Researcher: The site on our target, a bacterial FeoA-like domain protein, mixes positively charged arginines with nonpolar patches and exposed backbone. How can a small helical binder suit all three?

The target sequence is MTSLAMVPPDSTAVVAALPRSHGLAKRLIALGLNPGAEVRVLQNRGGGPLIVEVHGARLALGRGQAARVAVELVGSPELGSVVRLPQAEEPGGGG

The starting design, a 64-residue minibinder, is SLYLDWDKLTEDGRDVVREFRRMMRKLRREVVEEGSEKAAREMKIYMEGFRNLVKVLREIIENQ

Predicted complex (target, then binder):
Amino acid sequence: MTSLAMVPPDSTAVVAALPRSHGLAKRLIALGLNPGAEVRVLQNRGGGPLIVEVHGARLALGRGQAARVAVELVGSPELGSVVRLPQAEEPGGGG
Amino acid sequence: SLYLDWDKLTEDGRDVVREFRRMMRKLRREVVEEGSEKAAREMKIYMEGFRNLVKVLREIIENQ
């Protein structure tokens, strides 16, 4: 378990927890960062904002925001396909 | 007049904008002074991520 701010580039993590009772948690959920969401880190220079991919879209996150998101890294785990099973008819999503 | 109203941003929203501007200056310097192709690619990724963040923040503000 670590924070999203500590995840290196090209790594994927799953959101484990958000901060309680702050407007920040509400904003993070609006960005798609709910518990269970799969997040791929595209850019993390150790300072400044991160760029992540959530739901197929690239999204900038402030480092302070990312530091408050608890995640579990997806290495070579049993959870490699946890986040999104396309429905049985994925061609409809190809649209 | 309504792209992102600075006065309606939370302080963490303003922090993200400041962080983004600082990172873009750093990356631009690496491109111009060091010829970094990596930094040029990173600038494109940062711009796309920030543009998408702005869309979400606008939607949140507009739905109030």

Modeller: The structures and outcomes here are computed predictions, and real binding may differ. The binder presents two helices. The first runs past the target's Arg27, Gly62, Pro49 and Arg45. The second crosses the strands carrying the target's Ile51, Arg58 and Ala60, then reaches its helical Ala30 and Leu31.

Researcher: The first step pairs p.Val16Ile with p.Lys26Tyr, both in the binder's first helix. What happens?

Modeller: Predicted binding is weaker. Val16 rests against target Gly62, while Lys26 sits near the like charge of target Arg45. Removing that repulsion sounds helpful, but the variant has no reliable pose, and neither substitution can be singled out. We keep the start as the working design.

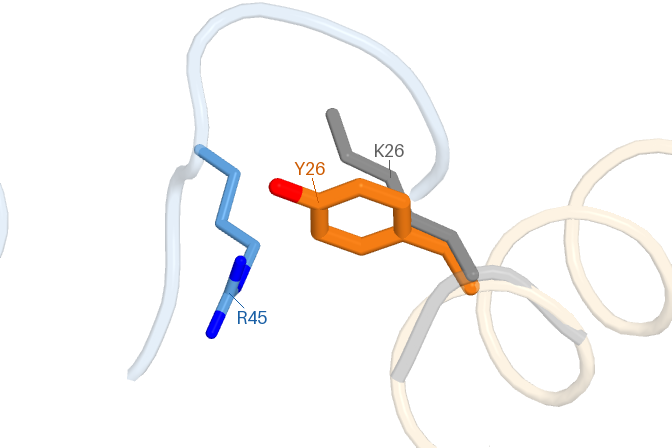
The p.Lys26Tyr site beside target Arg45, with the old side chain gray, the new one orange and target residues blue. Only one of the repeated predictions is pictured each time, with dashes for its possible hydrogen bonds; the discussion ignores those that don't recur across predictions.

Researcher: What about p.Gly13Glu, also in the first helix?

Modeller: Predicted affinity rises sharply. Gly13 has no lasting target contact, whereas Glu13 forms a salt bridge with target Arg27, replacing the one from binder Asp12. Binder Val16 also gains contact with target Gln65. Glutamate may be better placed for this pairing, and it generally suits a helix better than glycine. This becomes the working design.

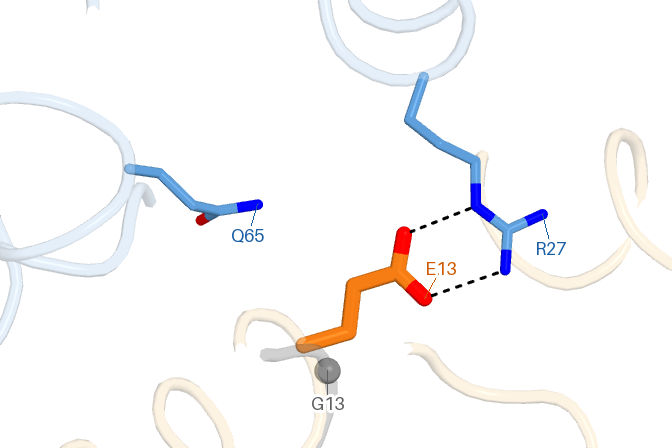
The p.Gly13Glu substitution with target Arg27 and Gln65.

Researcher: And p.Glu42Ile, in the second helix?

Modeller: It scores far below the working design. Glu42 pairs with target Arg45, but isoleucine finds no steady partner. The pose shifts, and binder Val16 leaves target Gln65. The acid probably helps anchor this end of the interface, so we retain it.

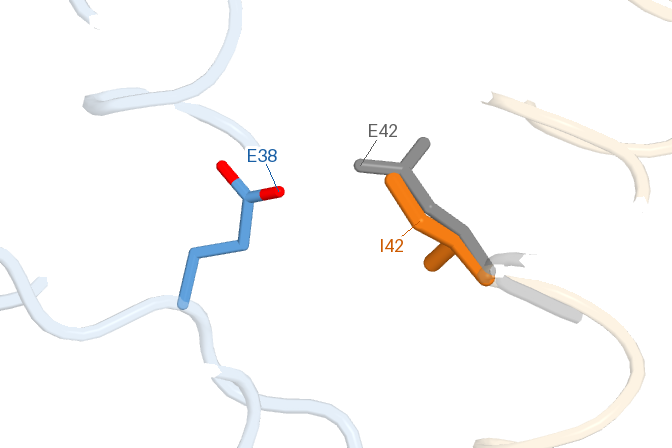
The p.Glu42Ile substitution and target Glu38, with the old binder laid onto the new pose.

Researcher: Suppose we combine p.Glu42Gln and p.Glu48Tyr in that helix.

Modeller: Predicted affinity falls steeply. The two glutamates form salt bridges with target Arg45 and Arg58 respectively, and both replacements are neutral. Losing two charge pairs is a plausible cause, although no dependable pose emerges to show it. Neither substitution is kept.

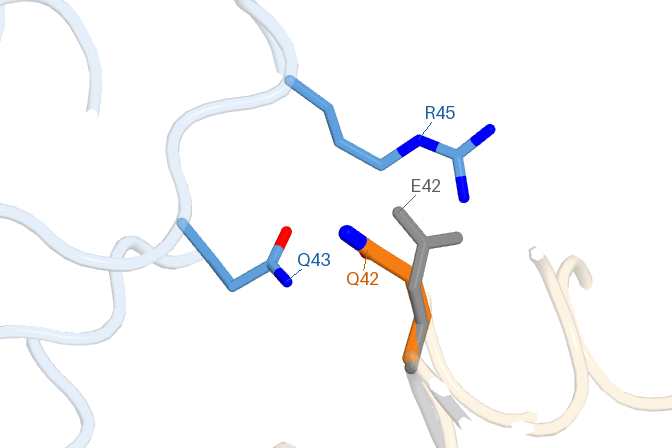
The p.Glu42Gln substitution with target Gln43 and Arg45, the variant laid onto the earlier design's pose.

Researcher: Back in the first helix, how does p.Val16Ser fare?

Modeller: Predicted binding is about the same. Valine lies against target Gly62 and Gln65; serine instead hydrogen-bonds to the Gly62 backbone and to Gln65. Elsewhere, binder Asp12 meets target Arg68 and Tyr46 bonds to the target Pro49 backbone, while Leu53 loses target Ala60. These exchanges may roughly cancel. Val16 stays.

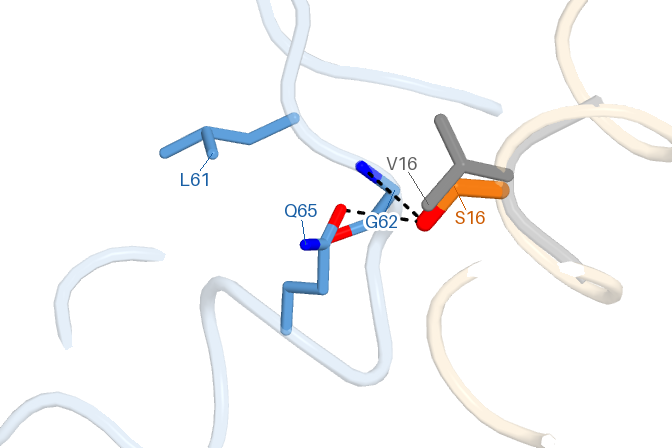
The p.Val16Ser substitution with target Leu61, Gly62 and Gln65.

Researcher: What follows from p.Glu13Arg together with p.Glu30Arg?

Modeller: That variant is expected to be a much weaker binder. These first-helix acids pair with target Arg27 and Arg45, so each reversal would set positive charge against positive charge. Repulsion is a reasonable inference, but the pose is uncertain and the two effects cannot be separated. We keep both acids.

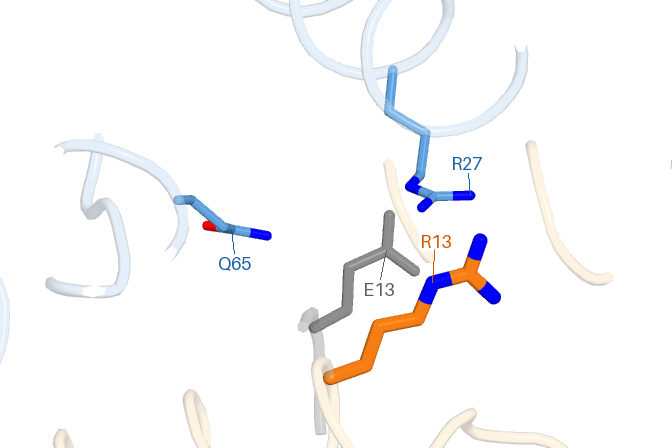
The p.Glu13Arg substitution with target Arg27 and Gln65.

Researcher: And the neighbouring p.Arg14Lys?

Modeller: Predicted affinity is essentially unchanged. Neither side chain holds a contact with the target, and the positive charge is preserved, which probably explains the indifference. The working design keeps Arg14.

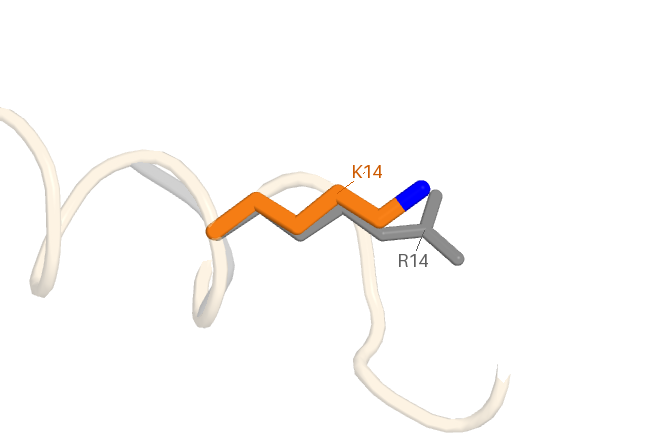
The p.Arg14Lys substitution, with no target residue close enough to be drawn.

Researcher: What does p.Glu48Tyr do by itself?

Modeller: It scores below the working design. Glu48 both lies along target Arg58 and forms a salt bridge with it; tyrosine preserves only the packing. Binder Phe50 gains target Ala60, while Val16 loses target Gln65. An aromatic ring apparently cannot make up for the charge pair, so Glu48 remains.

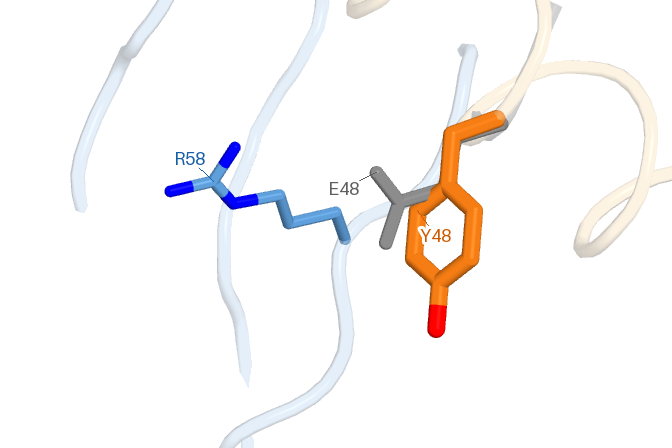
The p.Glu48Tyr substitution with target Arg58.

Researcher: How about p.Tyr46Thr with p.Ile60Ser, both in the second helix?

Modeller: Predicted binding is far weaker. Tyr46 spans target Gln43, Pro49 and Ile51. Threonine hydrogen-bonds to Gln43 and still touches Ile51, but misses Pro49. Ile60 covers target Arg27 and Ala30, whereas serine offers just a hydrogen bond to Arg27. Binder Val56 gains target Ala30, yet the smaller side chains probably bury too little surface overall. Their individual shares are unknown, and both are dropped.

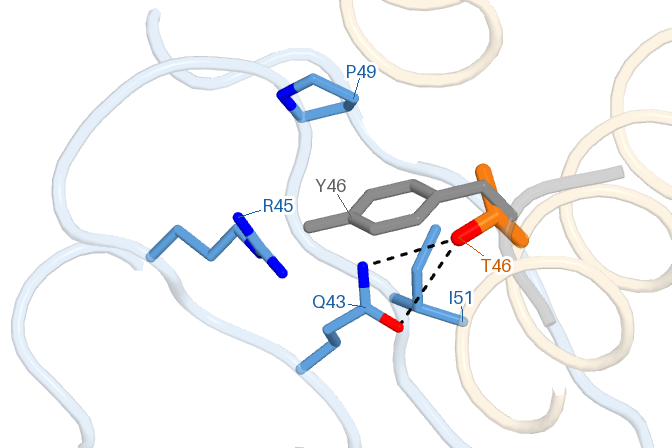
The p.Tyr46Thr substitution with target Gln43, Arg45, Pro49 and Ile51.

Researcher: What if p.Glu13Asp accompanies p.Glu42Arg?

Modeller: Predicted affinity falls a long way. Position 13, the partner of target Arg27, stays acidic, while position 42 now has the same charge as target Arg45. I suspect the reversal, given that losing Glu42 alone is costly, but without a trustworthy pose or separate substitutions that remains an inference. The working design stands.

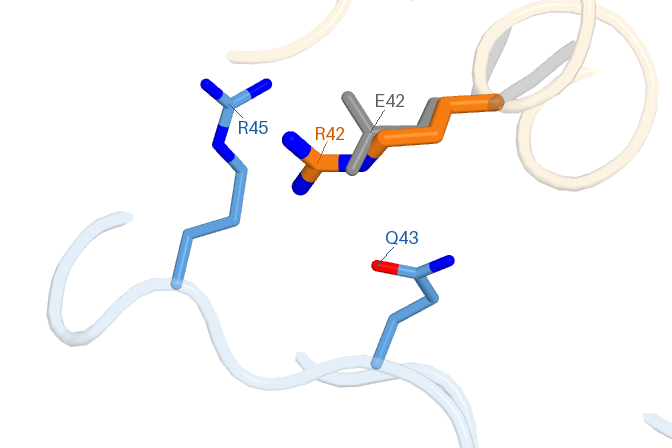
The p.Glu42Arg substitution with target Gln43 and Arg45, the variant laid onto the earlier design's pose.

Researcher: Take p.Leu53Trp and p.Leu57Val, further along the second helix.

Modeller: The pair scores about level with the working design. Tryptophan keeps leucine's contacts with target Leu31, Leu59 and Ala60 and adds a hydrogen bond to target Gln65. Val57 grazes target Arg27, where Leu57 has no steady contact. The patch seems to have room for a large ring, but the added contacts bring no net benefit, and neither substitution is adopted.

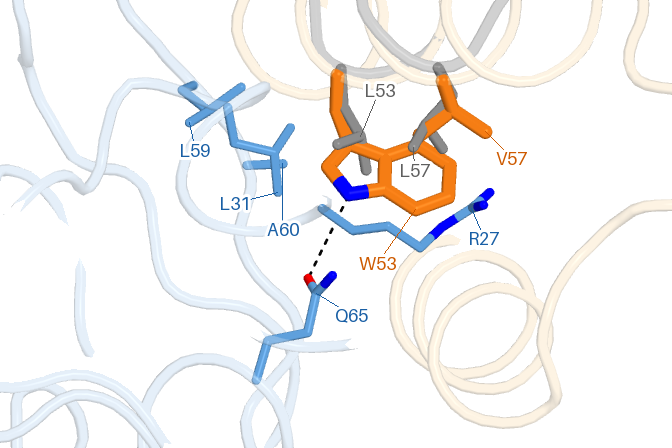
The p.Leu53Trp and p.Leu57Val substitutions with target Arg27, Leu31, Leu59, Ala60 and Gln65.

Researcher: What is the effect of p.Leu27Lys in the binder's first helix?

Modeller: We expect a much weaker binder. Leu27 only brushes target Arg45, and lysine makes no steady contact. The losses spread along the helix: Val16 leaves target Gln65, Glu19 loses its bond to the target Arg63 backbone, and Met23 leaves target Arg45. Leucine may support the binder's own packing, or the added positive charge may be unwelcome near Arg45. Leu27 stays.

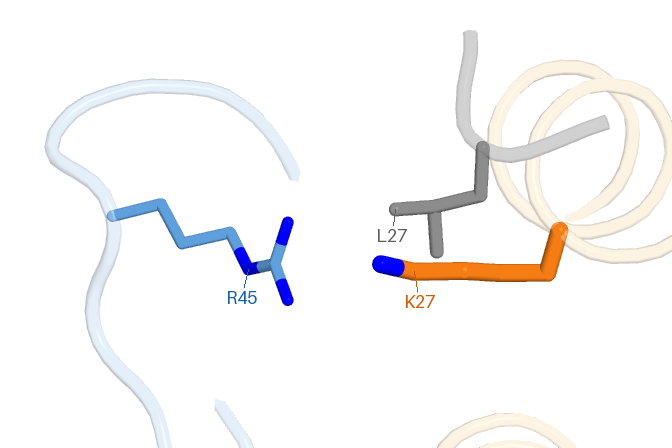
The p.Leu27Lys substitution with target Arg45.

Researcher: And p.Glu19Asp with p.Glu42Leu, one in each helix?

Modeller: Predicted binding weakens greatly. Glu19 lies against target Gly48, Pro49 and Gly62 and hydrogen-bonds to the backbone of target Arg63. The shorter aspartate keeps only Pro49. Leu42 touches target Gln43 but cannot form the salt bridge to Arg45. Either loss could matter, and both glutamates are retained.

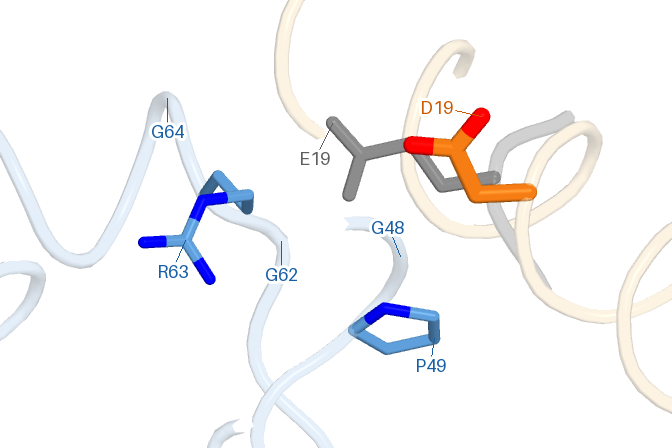
The p.Glu19Asp substitution with target Gly48, Pro49, Gly62, Arg63 and Gly64.

Researcher: What about p.Glu19Met alone?

Modeller: It scores far below the working design. Methionine has enough length to touch target Gly48, Pro49 and Arg63, but Gly62 and the backbone hydrogen bond are lost. Some packing gained elsewhere does not compensate. Taken with the aspartate variant, this suggests position 19 needs both reach and a good hydrogen-bond acceptor. We keep Glu19.

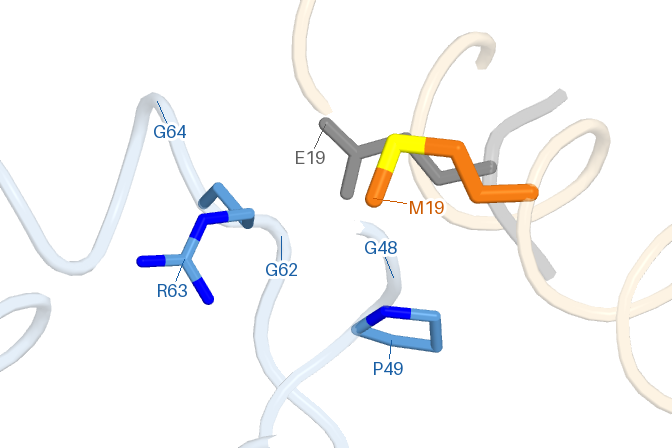
The p.Glu19Met substitution with target Gly48, Pro49, Gly62, Arg63 and Gly64.

Researcher: How does p.Gly49Tyr, in the middle of the second helix, turn out?

Modeller: Predicted affinity drops heavily. Gly49 makes a backbone-to-backbone hydrogen bond with target Ala60. Tyrosine preserves it, touches target Ile51, Arg58 and Leu59, and hydrogen-bonds to Arg58. However, binder Glu48 loses both its packing and its salt bridge with Arg58, and Leu53 loses Ala60. The ring seems to make its contacts at its neighbours' expense, so Gly49 stays.

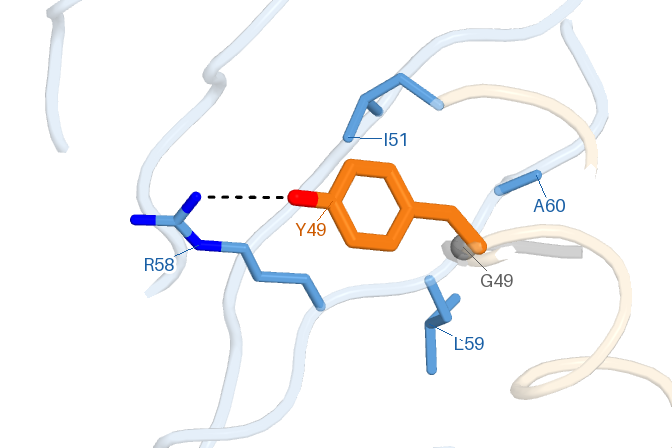
The p.Gly49Tyr substitution with target Ile51, Arg58, Leu59 and Ala60.

Researcher: What happens with p.Phe20Met in the first helix?

Modeller: Predicted binding is stronger. Phenylalanine scarcely reaches target Pro49, while methionine settles against it. Binder Val16 also exchanges target Gln65 for Leu61. A flexible nonpolar chain may fit around the proline better than a rigid ring does. Met20 joins Glu13 in the working design.

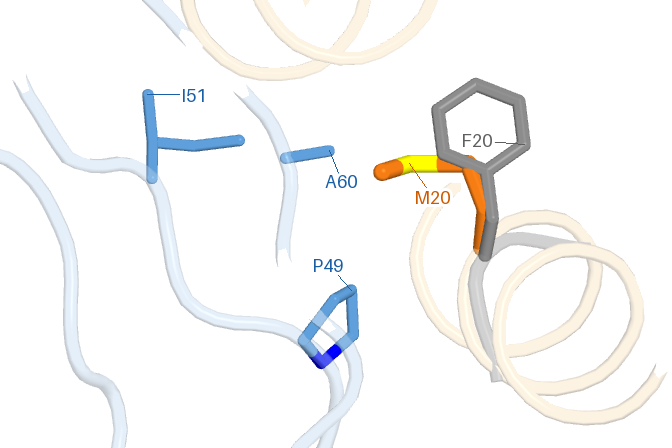
The p.Phe20Met substitution with target Pro49, Ile51 and Ala60.

Researcher: On that background, what do p.Glu13Asp and p.Leu53Trp do together?

Modeller: Predicted affinity rises. Aspartate maintains the salt bridge to target Arg27. Tryptophan covers target Leu31 and Ala60, though it lacks leucine's contact with Leu59, and binder Val16 loses target Leu61 and Gly62. These contacts do not explain the gain. Neither substitution appears alone in any step, so the credit belongs to the pair, and both enter the working design.

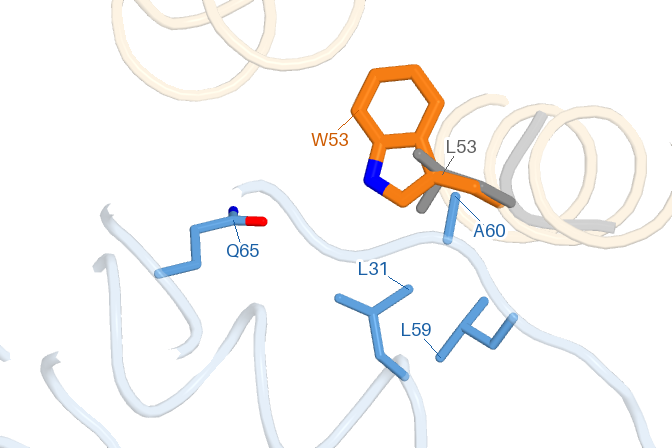
The p.Leu53Trp substitution with target Leu31, Leu59, Ala60 and Gln65.

Researcher: And p.Gly49Asn?

Modeller: This is expected to be a far weaker binder. Asparagine touches target Ile51, but glycine's backbone bond to target Ala60 disappears. Binder Glu48 again loses Arg58 on the target, and Glu42 loses target Gln43. Since tyrosine keeps the backbone bond and also scores far lower, the shared problem is probably crowding where the helix approaches the strand. Gly49 is retained.

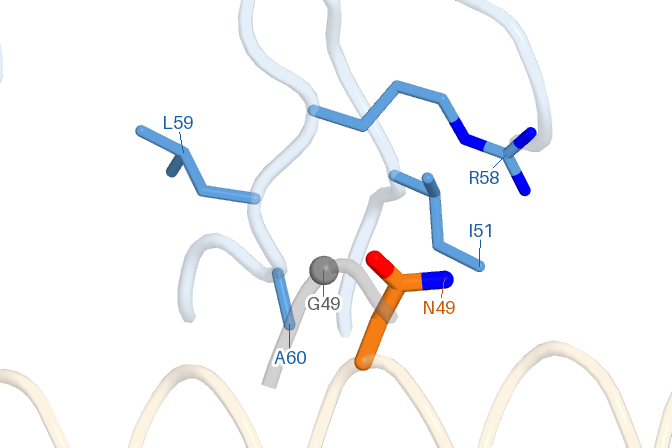
The p.Gly49Asn substitution with target Ile51, Arg58, Leu59 and Ala60.

Researcher: Which design is best overall?

Modeller: The one carrying p.Gly13Asp, p.Phe20Met and p.Leu53Trp relative to the start. It scores far above the starting design, and its interface is predicted with confidence.

Its sequence is SLYLDWDKLTEDDRDVVREMRRMMRKLRREVVEEGSEKAAREMKIYMEGFRNWVKVLREIIENQ

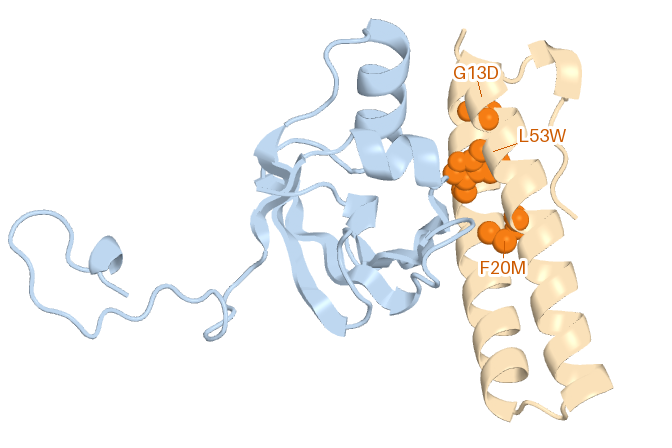
The whole final complex, with the target pale blue, the binder pale orange and side chains that differ from the start as orange spheres.

Researcher: So what does this target want from a binder?

Modeller: The predictions favor acids facing its arginines: aspartate or glutamate at binder position 13 for Arg27, Glu42 for Arg45, and Glu48 for Arg58. Binder Glu30 also pairs with Arg45, though its own contribution is not isolated. Glu19 supplies the length and polarity to reach the target's Arg63 backbone.

Between those anchors, they favor well-fitted packing. Binder Met20, Met23 and Tyr46 gather around target Pro49, with Ile45 and Tyr46 on target Ile51. Binder Trp53, Val56 and Ile60 cover the patch around target Ala30 and Leu31. Glycine at binder position 49 appears to let the helix lie close to the target's strand.

They disfavor removing or reversing the anchoring acids, adding bulk at position 49, replacing binder Leu27 with lysine, and shrinking Tyr46 and Ile60 together. Across this site, extra contacts do not by themselves raise predicted affinity, especially when they cost a neighbouring salt bridge.